The surface of YbiA covered by this nanobody was a largely hydrophobic patch, formed by the edge of a β-strand, the helices beside it and a loop near the N-terminus. The target was the swarming motility protein YbiA from Flavobacterium, possibly a single domain of it. All structures here were modelled, and the effects on binding are computed estimates that no experiment has tested.

Target sequence: MLKAAFSNYSVKLKGKTWKTSEHYFQAQKFENKNYQNLIANAASPMKAAELGRSRKEKIKQNWDNIKDNVMYEVLKAKFTQHQELKELLIQTKDAILVEHTENDSYWGDSGDGSGKNKLGKILMKIREEINEVNL

Starting nanobody: QVQLVESGGGLVQAGGTLKLSCAASGSLLELSIMAWYRQAPGKQRELVASITRGDSTNYADSVKGRFTISKDNAENTLYLRMNSLKPEDTAVYYCKAEKPFGPFILLYWGQGTQVTVSS

Folding the sequences together gives this model.
């Protein structure tokens, strides 16, 4: 239940349905359309992430500049397109959301709060935007 | 959704004792960890003590042996008993709680209570 609350939800973006936000995010890293389709068709979000770590495929030159916006875009879609996720996010009200993981200082908190927590910050922004619309 | 309200601060002579309380608006059993932090003027906020749901505790070196963190699950209240207070303990003391939320945690902070230790 706890992990499943955020993992296997489809998102509709860019004129197609993506199996999960992970499929979308990893596919957007690459210029090659055939490789994007390979990622989109991956059997699981874990397989999509594995394909997204490929060193053989050219990552978009400006990826580091756009990756936050790509994450925002797909999470906004995910949490607005699925009522149960929307309600879960709204229930957090004004609490500070932290992705608590030892292995990620950019998206998460490095396990001790020292990381940038970009994922938590994006979700808090989306929560705020959802609350403005529902008002 | 969890509100934290600290109380019990005040002015005390060096060597004295204070007991801080942090009342939570919900069950402490839903929290993975609670903690006391403090912030002196011009300083960064620092961890003083923490306690897990399973009662495992951790203390900053500067307060070990003098301060005791505890909680009362029936009253949904976190405590900090402060003995042998020093002027260096003067700070605003904040209660923090962490609540699990999927792959995330939710952080809640109280508004703080002032502790002033005079020499």
């Amino acid at each position: 239940m706890l992990k499943a609350a955020f993992s296997n939800y489809s998102v509709k973006l860019k004129g197609k349905t993506w199996k999960t936000s992970e499929h979308y995010f990893q596919a957007q890293k690459f210029e090659n359309k055939n490789y994007q389709n390979l990622i989109a068709n991956a059997a699981s979000p874990m397989k999509a992430a594995e394909l997204g770590r490929s060193r053989k495929e050219k990552i978009k030159q400006n990826w580091d500049n756009i990756k936050d916006n790509v994450m925002y875009e797909v999470l906004k879609a995910k949490f607005t397109q699925h009522q149960e996720l929307k309600e879960l996010l709204i229930q957090t009200k004004d609490a500070i959301l932290v992705e608590h993981t030892e292995n990620d200082s950019y998206w998460g908190d490095s396990g001790d709060g020292s990381g940038k927590n970009k994922l938590g910050k994006i979700l808090m922004k989306i929560r705020e935007e959802i609350n403005e619309v529902n008002l | 959704q969890v509100q934290l309200v600290e109380s019990g601060g005040g002015l005390v002579q060096a060597g004295g004792t204070l007991k801080l309380s942090c009342a939570a608006s919900g069950s402490l059993l839903e929290l993975s960890i609670m903690a006391w932090y403090r912030q002196a003027p011009g300083k960064q906020r620092e961890l003083v003590a923490s306690i897990t749901r399973g009662d495992s505790t951790n203390y900053a070196d500067s307060v070990k042996g003098r301060f005791t963190i505890s909680k009362d699950n029936a009253e949904n209240t976190l405590y900090l008993r402060m003995n042998s207070l020093k002027p260096e303990d003067t700070a605003v003391y904040y209660c923090k709680a962490e609540k699990p939320f999927g792959p995330f945690i939710l952080l809640y902070w109280g508004q703080g209570t002032q502790v002033t230790v005079s020499s």

Residues are numbered sequentially along each chain, without an antibody numbering scheme. In the starting model, CDR3 supplied nearly the whole interface. Binder Ile105 and Leu107 made backbone hydrogen bonds to target Val98 and Ile96, as neighbouring strands do in a sheet. Binder Phe101, Phe104 and Leu106 covered the adjacent nonpolar surface, including target Phe6, Leu88, Leu97 and Leu123. Binder Pro103 touched target Phe6, Tyr108 touched target Ala95, and framework Gln1 rested against target Lys93.

A script chose the mutations, all in the nanobody and in CDR3 unless noted. Each variant was compared with its parent, the leading design at the time, and its mutations were carried forward only if it improved on that parent.

## Variant 1: positions 102, 105 and 106

With p.Gly102Pro, p.Ile105Val and p.Leu106Ile, the modelled interface deteriorated. In the parent, Gly102 had grazed target Leu2, Ile105 had lain against target Val98 and His100, and Leu106 had covered target Thr92, Ala95 and Leu97. The variant could not be placed reliably, so its contacts were unknown. Proline restricts a backbone that glycine leaves flexible, and the other mutations trimmed or reshaped side chains along the strand. Any of the three could have been responsible.

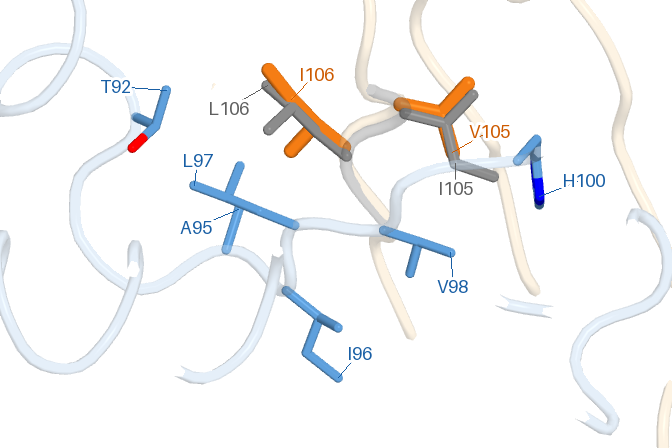
Binder p.Ile105Val and p.Leu106Ile near target Thr92, Leu97, Val98 and His100, with old side chains in gray, new ones in orange and target residues in blue. Each close-up shows one of several predicted models, with close polar atoms joined by dashes; only those that persist from model to model count as bonds in the text.

## Variant 2: positions 104, 105 and 107

The combination of p.Phe104His, p.Ile105Val and p.Leu107Ile also made the modelled interface worse. Phe104 had reached target Phe6, Val98, Glu99, Leu119 and Leu123, while Ile105 and Leu107 had held the strand edge. No dependable binding geometry emerged. Histidine is smaller and more polar than phenylalanine and may have suited this greasy site poorly, although its effect could not be separated from the two strand mutations.

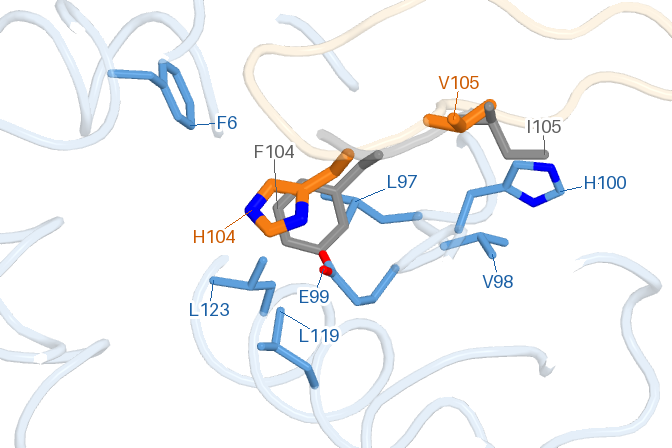
Binder p.Phe104His and p.Ile105Val with target Phe6, Val98, His100, Leu119 and Leu123.

## Variant 3: position 106

On its own, p.Leu106Phe caused a large deterioration in the modelled interface. Leucine had fitted against target Thr92, Ala95 and Leu97, whereas the phenylalanine variant had no well-defined position on the target. Both residues are hydrophobic, so the likelier difficulty was accommodating a broad, rigid ring in this parent's loop.

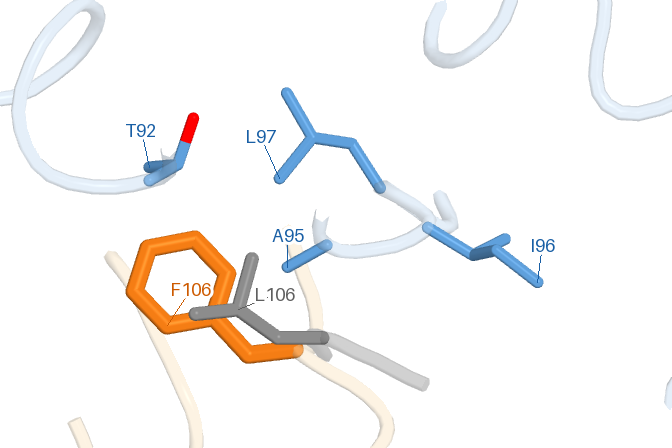
Binder p.Leu106Phe beside target Thr92, Ala95, Ile96 and Leu97.

## Variant 4: position 102

The mutation p.Gly102Ala left the modelled interface essentially unchanged. Glycine's glancing contact with target Leu2 gave way to an equally light one between alanine and target Phe6. The position appeared to have room for a methyl group but to gain little from it, and the parent was retained.

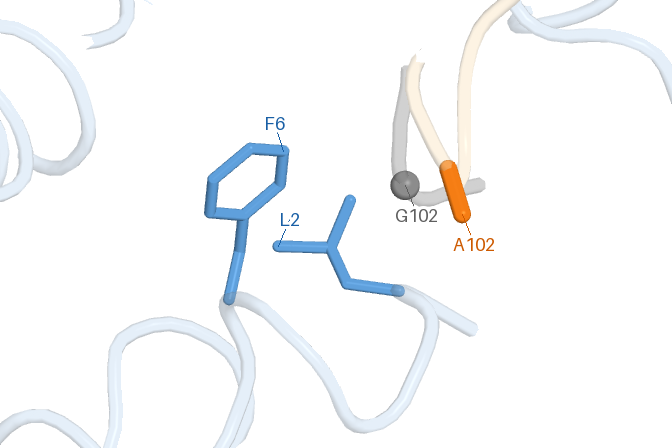
Binder p.Gly102Ala with target Leu2 and Phe6.

## Variant 5: positions 101, 102 and 107

Together, p.Phe101Asn, p.Gly102Val and p.Leu107Ile gave a poorer modelled interface. Phe101 had spanned target Phe6, Leu88, Thr92 and Leu97, and Leu107 had lain over target Ile96 and Val98. The variant's placement was too uncertain to show what replaced those contacts. It had lost an aromatic ring and acquired two β-branched residues, which limit backbone freedom, but the cause remained unresolved.

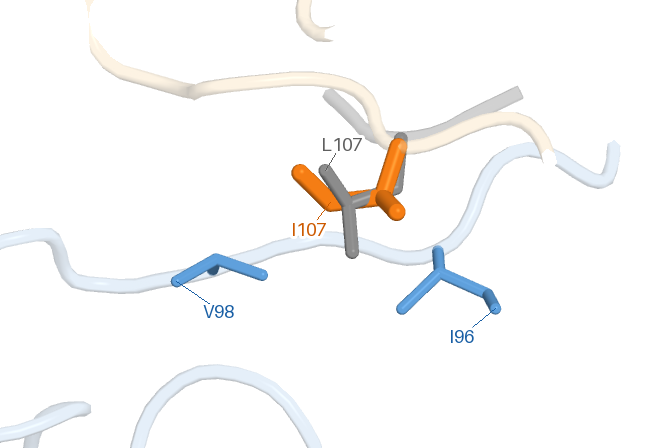
Binder p.Leu107Ile next to target Ile96 and Val98.

## Variant 6: positions 104, 106 and 107

The modelled interface deteriorated sharply with p.Phe104Leu, p.Leu106Ser and p.Leu107His. The original residues had covered much of the site, from target Phe6 and Leu123 to the strand at Ile96 to Val98, and the variant found no reliable position. Shrinking one hydrophobic side chain while making two others polar plausibly removed too much nonpolar contact at once.

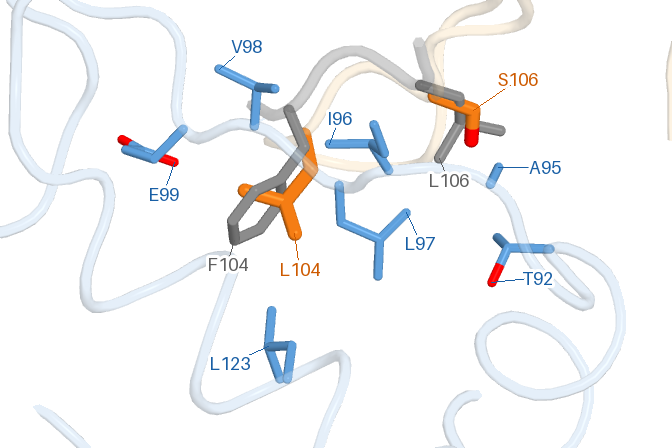
Binder p.Phe104Leu and p.Leu106Ser with target Thr92, Ala95, Leu97, Val98 and Leu123.

## Variant 7: positions 101, 103 and 105

A variant carrying p.Phe101Ser, p.Pro103Ala and p.Ile105Leu made no appreciable difference to the modelled interface. Ser101 kept none of the phenylalanine's contacts. Ala103 still met target Phe6 and added Lys3, while Leu105 preserved the backbone bond to target Val98 and the contacts with Val98 and His100.

Meanwhile, binder Phe104 left target Val98, Glu99 and Leu119 for Phe79, Leu89 and Thr92. Its ring seemed to move toward the space vacated at position 101, which may have offset the loss. The parent stayed in place.

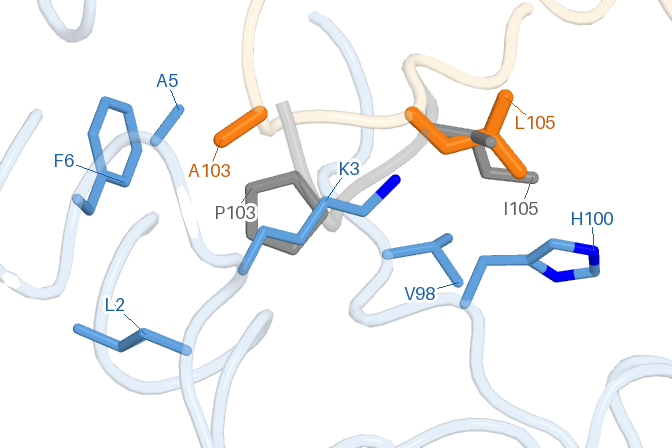
Binder p.Ile105Leu and p.Pro103Ala near target Lys3, Phe6, Val98 and His100.

## Variant 8: position 105

After p.Ile105Lys, the modelled interface was about as good as before. Lysine kept the backbone bond to target Val98, and its long aliphatic stem could stand in for isoleucine against Val98 and His100. It also formed a salt bridge with target Asp109. Such charge pairs often yield little when exposed to water, which may be why this one brought no net gain and was not carried forward.

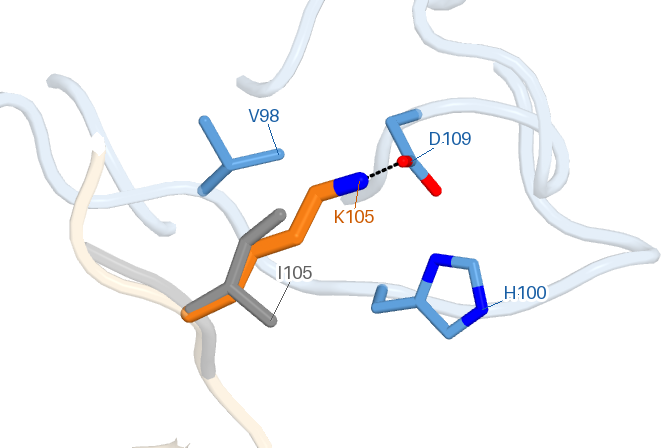
Binder p.Ile105Lys with target Val98, His100 and Asp109.

## Variant 9: position 101

Introducing p.Phe101Pro worsened the modelled interface. The ring that had touched target Phe6, Leu88, Thr92 and Leu97 was gone, and the binder could no longer be positioned with confidence. Since serine had been tolerated here in variant 7, albeit with other mutations, proline's constrained backbone was a more plausible cause than the lost ring alone.

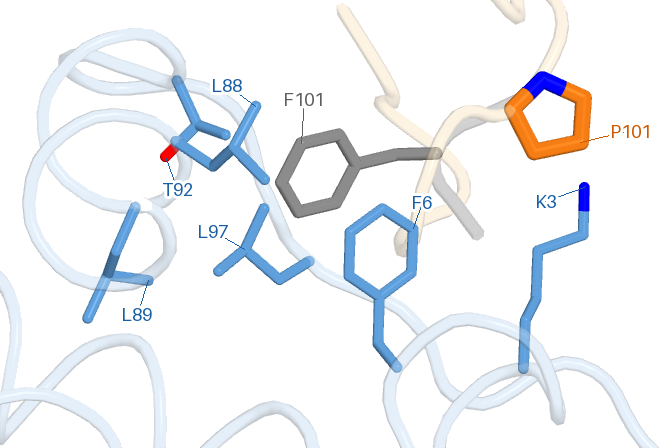
Binder p.Phe101Pro among target Phe6, Leu88, Thr92 and Leu97.

## Variant 10: position 101

With p.Phe101Asn alone, the modelled interface improved, and this variant became the parent. Asparagine only brushed target Thr92, giving up the phenylalanine's broad contact, so the benefit probably arose elsewhere. Binder Phe104 moved away from target Val98, Glu99 and Leu119 and reached Phe79, now lying against Leu88, Leu89, Thr92, Leu97 and Leu123 as well. Binder Glu98 also came up against target His100 and hydrogen-bonded to it.

A smaller residue at 101 may have let the loop settle differently. Phe104 had shifted similarly in variant 7 without a net gain, however, so that movement was at most a partial explanation. The result also suggested that variant 5 had suffered from its accompanying mutations.

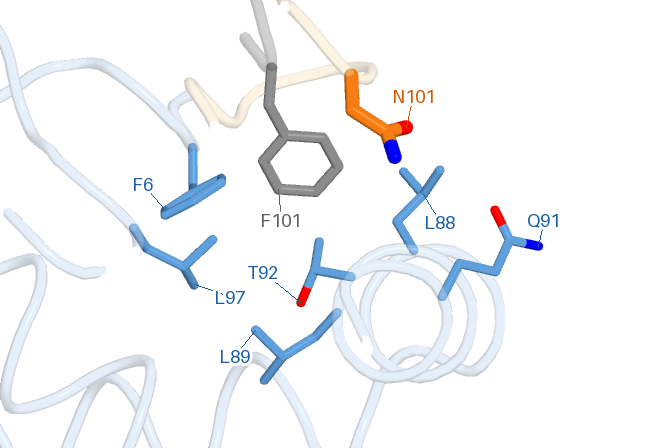
Binder p.Phe101Asn with target Phe6, Leu88, Gln91, Thr92 and Leu97.

## Variant 11: position 106

Applied to the Asn101 parent, p.Leu106Phe made the modelled interface much worse. Leucine had still been in contact with target Thr92, Ala95 and Leu97, and replacing it again left the complex poorly defined. Reducing the bulk at 101 was evidently not enough to accommodate a ring at 106.

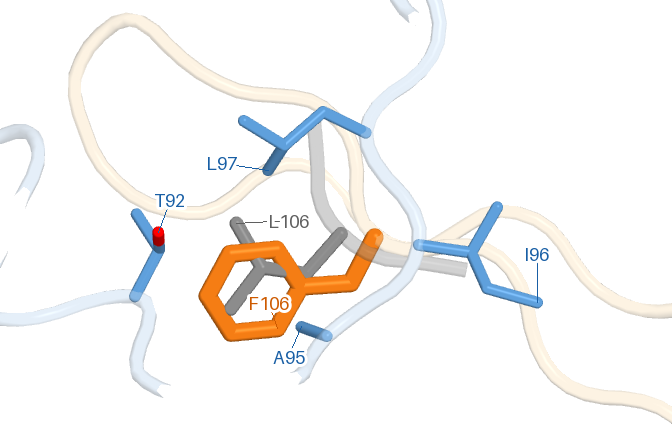
Binder p.Leu106Phe alongside target Thr92, Ala95, Ile96 and Leu97.

## Variant 12: position 107

A severe deterioration of the modelled interface followed p.Leu107Ile. Leu107 had bonded to the backbone of target Ile96 and rested on Ile96 and Val98, but the variant gave no trustworthy arrangement. Isoleucine is the same size and generally suits strands, so the contacts did not explain the loss. Branching closer to the backbone may have been awkward in this particular loop.

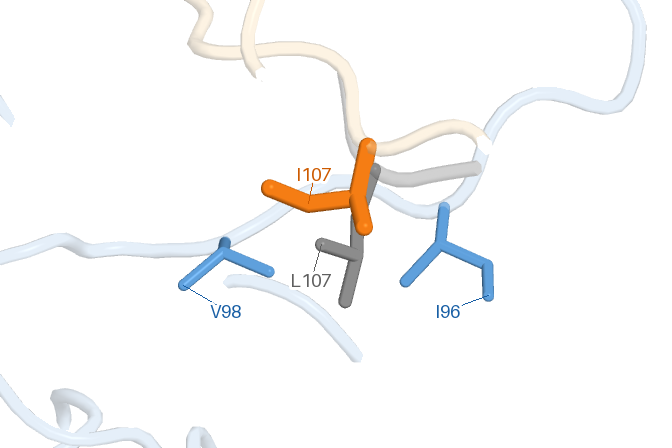
Binder p.Leu107Ile at target Ile96 and Val98.

## Variant 13: positions 105, 106 and 107

When p.Ile105Thr, p.Leu106Phe and p.Leu107Asn were combined, the modelled interface deteriorated greatly. The three original residues had followed the target from Thr92 to His100 and supplied both backbone bonds to its strand. No convincing complex was obtained. Polar side chains at 105 and 107 would cover target Ile96 and Val98 less well, but Phe106 alone had already caused a large loss in this parent.

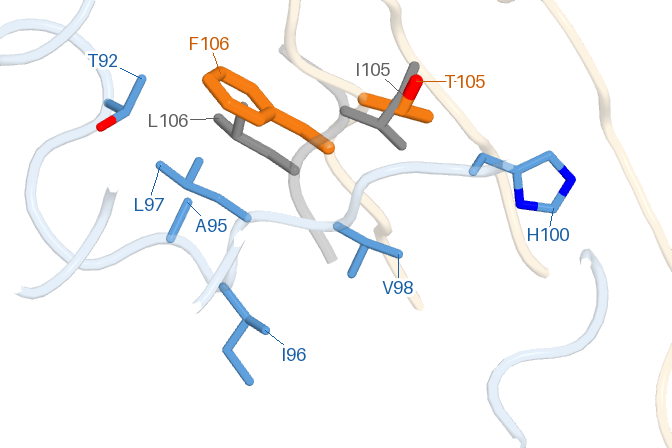
Binder p.Ile105Thr and p.Leu106Phe with target Thr92, Ile96, Leu97, Val98 and His100.

## Variant 14: positions 103, 105 and 106

The set p.Pro103Tyr, p.Ile105Lys and p.Leu106Phe left the modelled interface far worse. Pro103 had sat against target Phe6 and Leu88, with Ile105 and Leu106 along the strand, and the variant's position was uncertain. Tyrosine added bulk and removed proline's restraint on the loop. Lys105 had been neutral in the starting design, and Phe106 could have accounted for the result by itself.

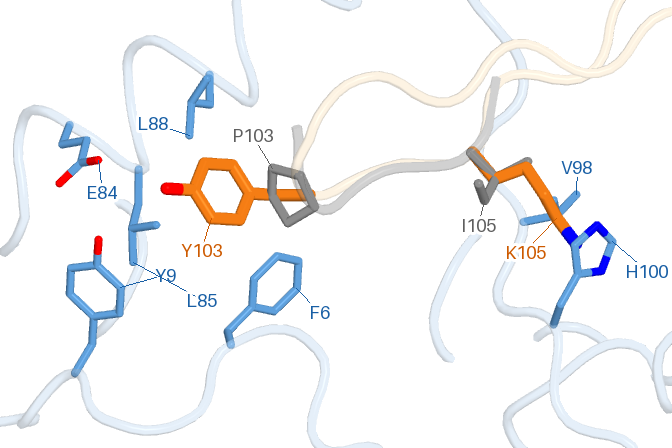
Binder p.Pro103Tyr and p.Ile105Lys, laid onto the parent's pose, with target Phe6, Leu88, Val98 and His100.

## Variant 15: positions 101, 104 and 107

The mutations p.Asn101Tyr, p.Phe104Leu and p.Leu107Ile improved the modelled interface, and all three passed into the new parent. Where asparagine had only skimmed target Thr92, Tyr101 lay against Leu88 and Thr92 and hydrogen-bonded to target Gln91 and the Leu88 backbone. Leu104 kept only target Leu97 and Leu123 from the phenylalanine's wider set. Ile107 preserved leucine's backbone bond and contacts. Binder Glu98 lost its hold on target His100, and Ile105 lost side-chain contact with target Val98.

Tyrosine, with its ring and hydroxyl, suited a helix offering both nonpolar and polar groups, and the smaller Leu104 may have made room for it. No mutation could be credited individually. Still, Ile107 had been very damaging alone in the same parent, so its effect depended on its neighbours.

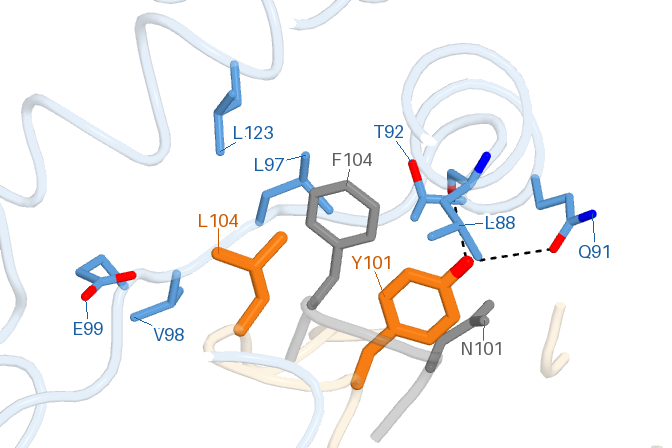
Binder p.Phe104Leu and p.Asn101Tyr with target Leu88, Gln91, Thr92, Leu97 and Leu123.

## Variant 16: positions 30, 102 and 106

Adding p.Glu30Ser in CDR1, p.Gly102Ala and p.Leu106Phe brought a further improvement in the modelled interface, making this variant the parent. Position 30 had no stable target contact before or after. Ala102 lightly touched target Ala4, Ala5 and Phe6 instead of Leu2. Phe106 met target Thr92 and Leu97, where leucine had met Thr92 and Ala95. Binder Tyr101 gave up both hydrogen bonds and its Thr92 contact to reach target Ala5 and Phe6, and Leu104 gained target Glu99.

Every earlier variant with Phe106 had also carried Phe104. The smaller Leu104 may have freed space around target Leu97 for the new ring, although several other residues also differed and the comparison was not isolated.

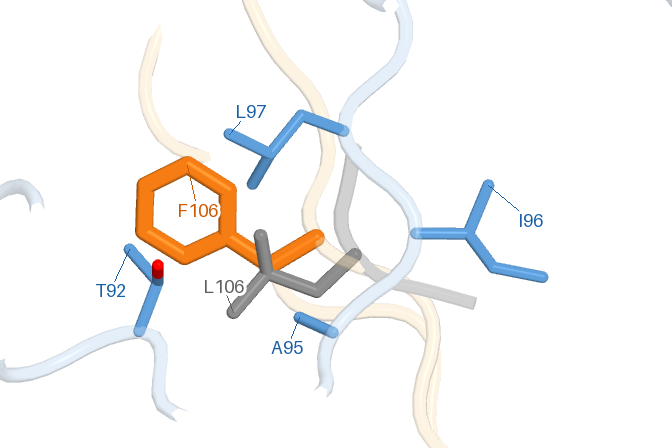
Binder p.Leu106Phe against target Thr92, Ala95, Ile96 and Leu97.

## Variant 17: positions 103, 107 and 108

The modelled interface deteriorated markedly with p.Pro103Ser, p.Ile107Met and p.Tyr108Phe. In the parent, Pro103 had touched target Lys3 and Phe6 and made a backbone bond to target His100. Ile107 had paired with target Ile96, and Tyr108 had hydrogen-bonded to the backbone of target Thr92. The variant could not be located reliably. Serine and methionine are more flexible than the residues they replaced, and phenylalanine lacks tyrosine's hydroxyl, so all three were plausible contributors.

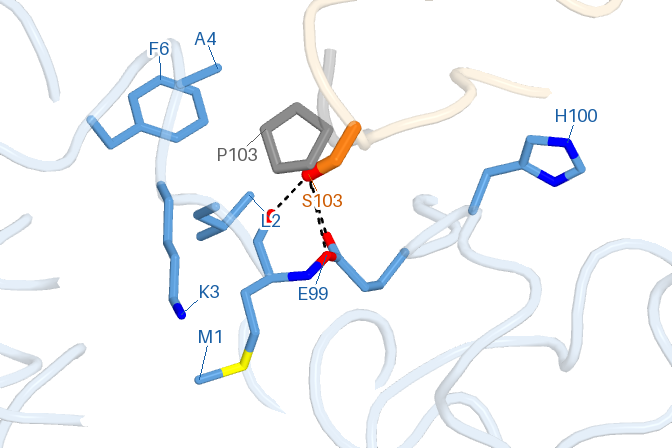
Binder p.Pro103Ser near target Lys3, Phe6, Glu99 and His100.

## Variant 18: positions 101, 103 and 108

With p.Tyr101Asn, p.Pro103Leu and p.Tyr108His came a steep decline in the modelled interface. Tyr101 had bridged target Ala5, Phe6 and Leu88, Pro103 had met the N-terminal loop, and Tyr108 had engaged target Thr92 and Ala95. No clear binding mode remained. Asn101 had helped when Phe104 could cover the nearby helix, which Leu104 may have been too small to do. Changes at 103 and 108, shared with variant 17, could equally have been responsible.

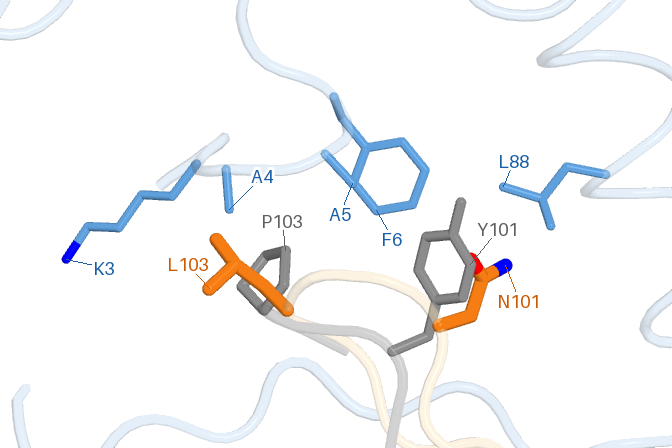
Binder p.Pro103Leu and p.Tyr101Asn, laid onto the parent's pose, with target Lys3, Ala5, Phe6 and Leu88.

## The resulting design

Variant 16 was the best design overall. It differed from the start by p.Glu30Ser, p.Phe101Tyr, p.Gly102Ala, p.Phe104Leu, p.Leu106Phe and p.Leu107Ile. Its modelled interface was far better than the starting one, though predicted with only moderate confidence.

Final nanobody: QVQLVESGGGLVQAGGTLKLSCAASGSLLSLSIMAWYRQAPGKQRELVASITRGDSTNYADSVKGRFTISKDNAENTLYLRMNSLKPEDTAVYYCKAEKPYAPLIFIYWGQGTQVTVSS

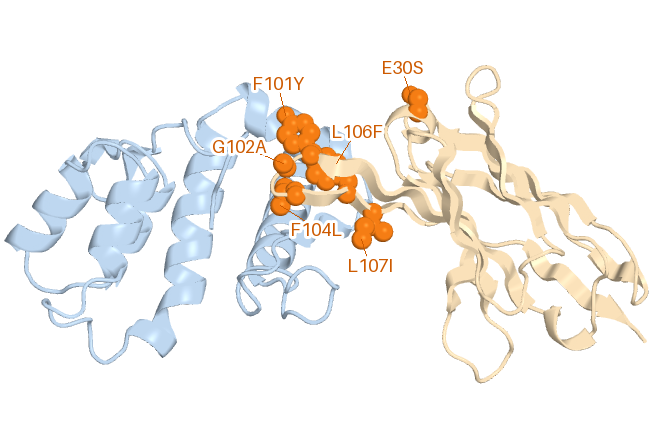
The whole final complex, with the target in pale blue, the binder in pale orange and side chains that differ from the start as orange spheres.

## What the predictions favored

The predictions favored a CDR3 paired with the target's strand edge, through backbone bonds from binder positions 105 and 107 to target Val98 and Ile96. Position 105 accepted isoleucine, leucine or lysine, all able to offer an aliphatic surface, and a salt bridge there added no evident benefit. Position 107 did best with leucine or isoleucine, depending on the rest of the loop.

Binder positions 101, 104 and 106 carried the hydrophobic contact and were best treated as a group. The preferred set placed tyrosine against target Ala5, Phe6 and Leu88, leucine against Phe6, Glu99 and Leu123, and phenylalanine against Thr92 and Leu97. Around them, the models favored a small residue at 102, proline at 103 beside target Lys3 and Phe6, and tyrosine at 108 bonding to the backbone of target Thr92, although 103 and 108 were never changed alone.

The choices to avoid were proline at 101, phenylalanine at both 104 and 106, and, on the weaker evidence of combined mutations, polar residues at 104, 106 or 107. Because the same mutation could feature in a large loss in one setting and a gain in another, these preferences applied to the loop as a whole more than to any single residue.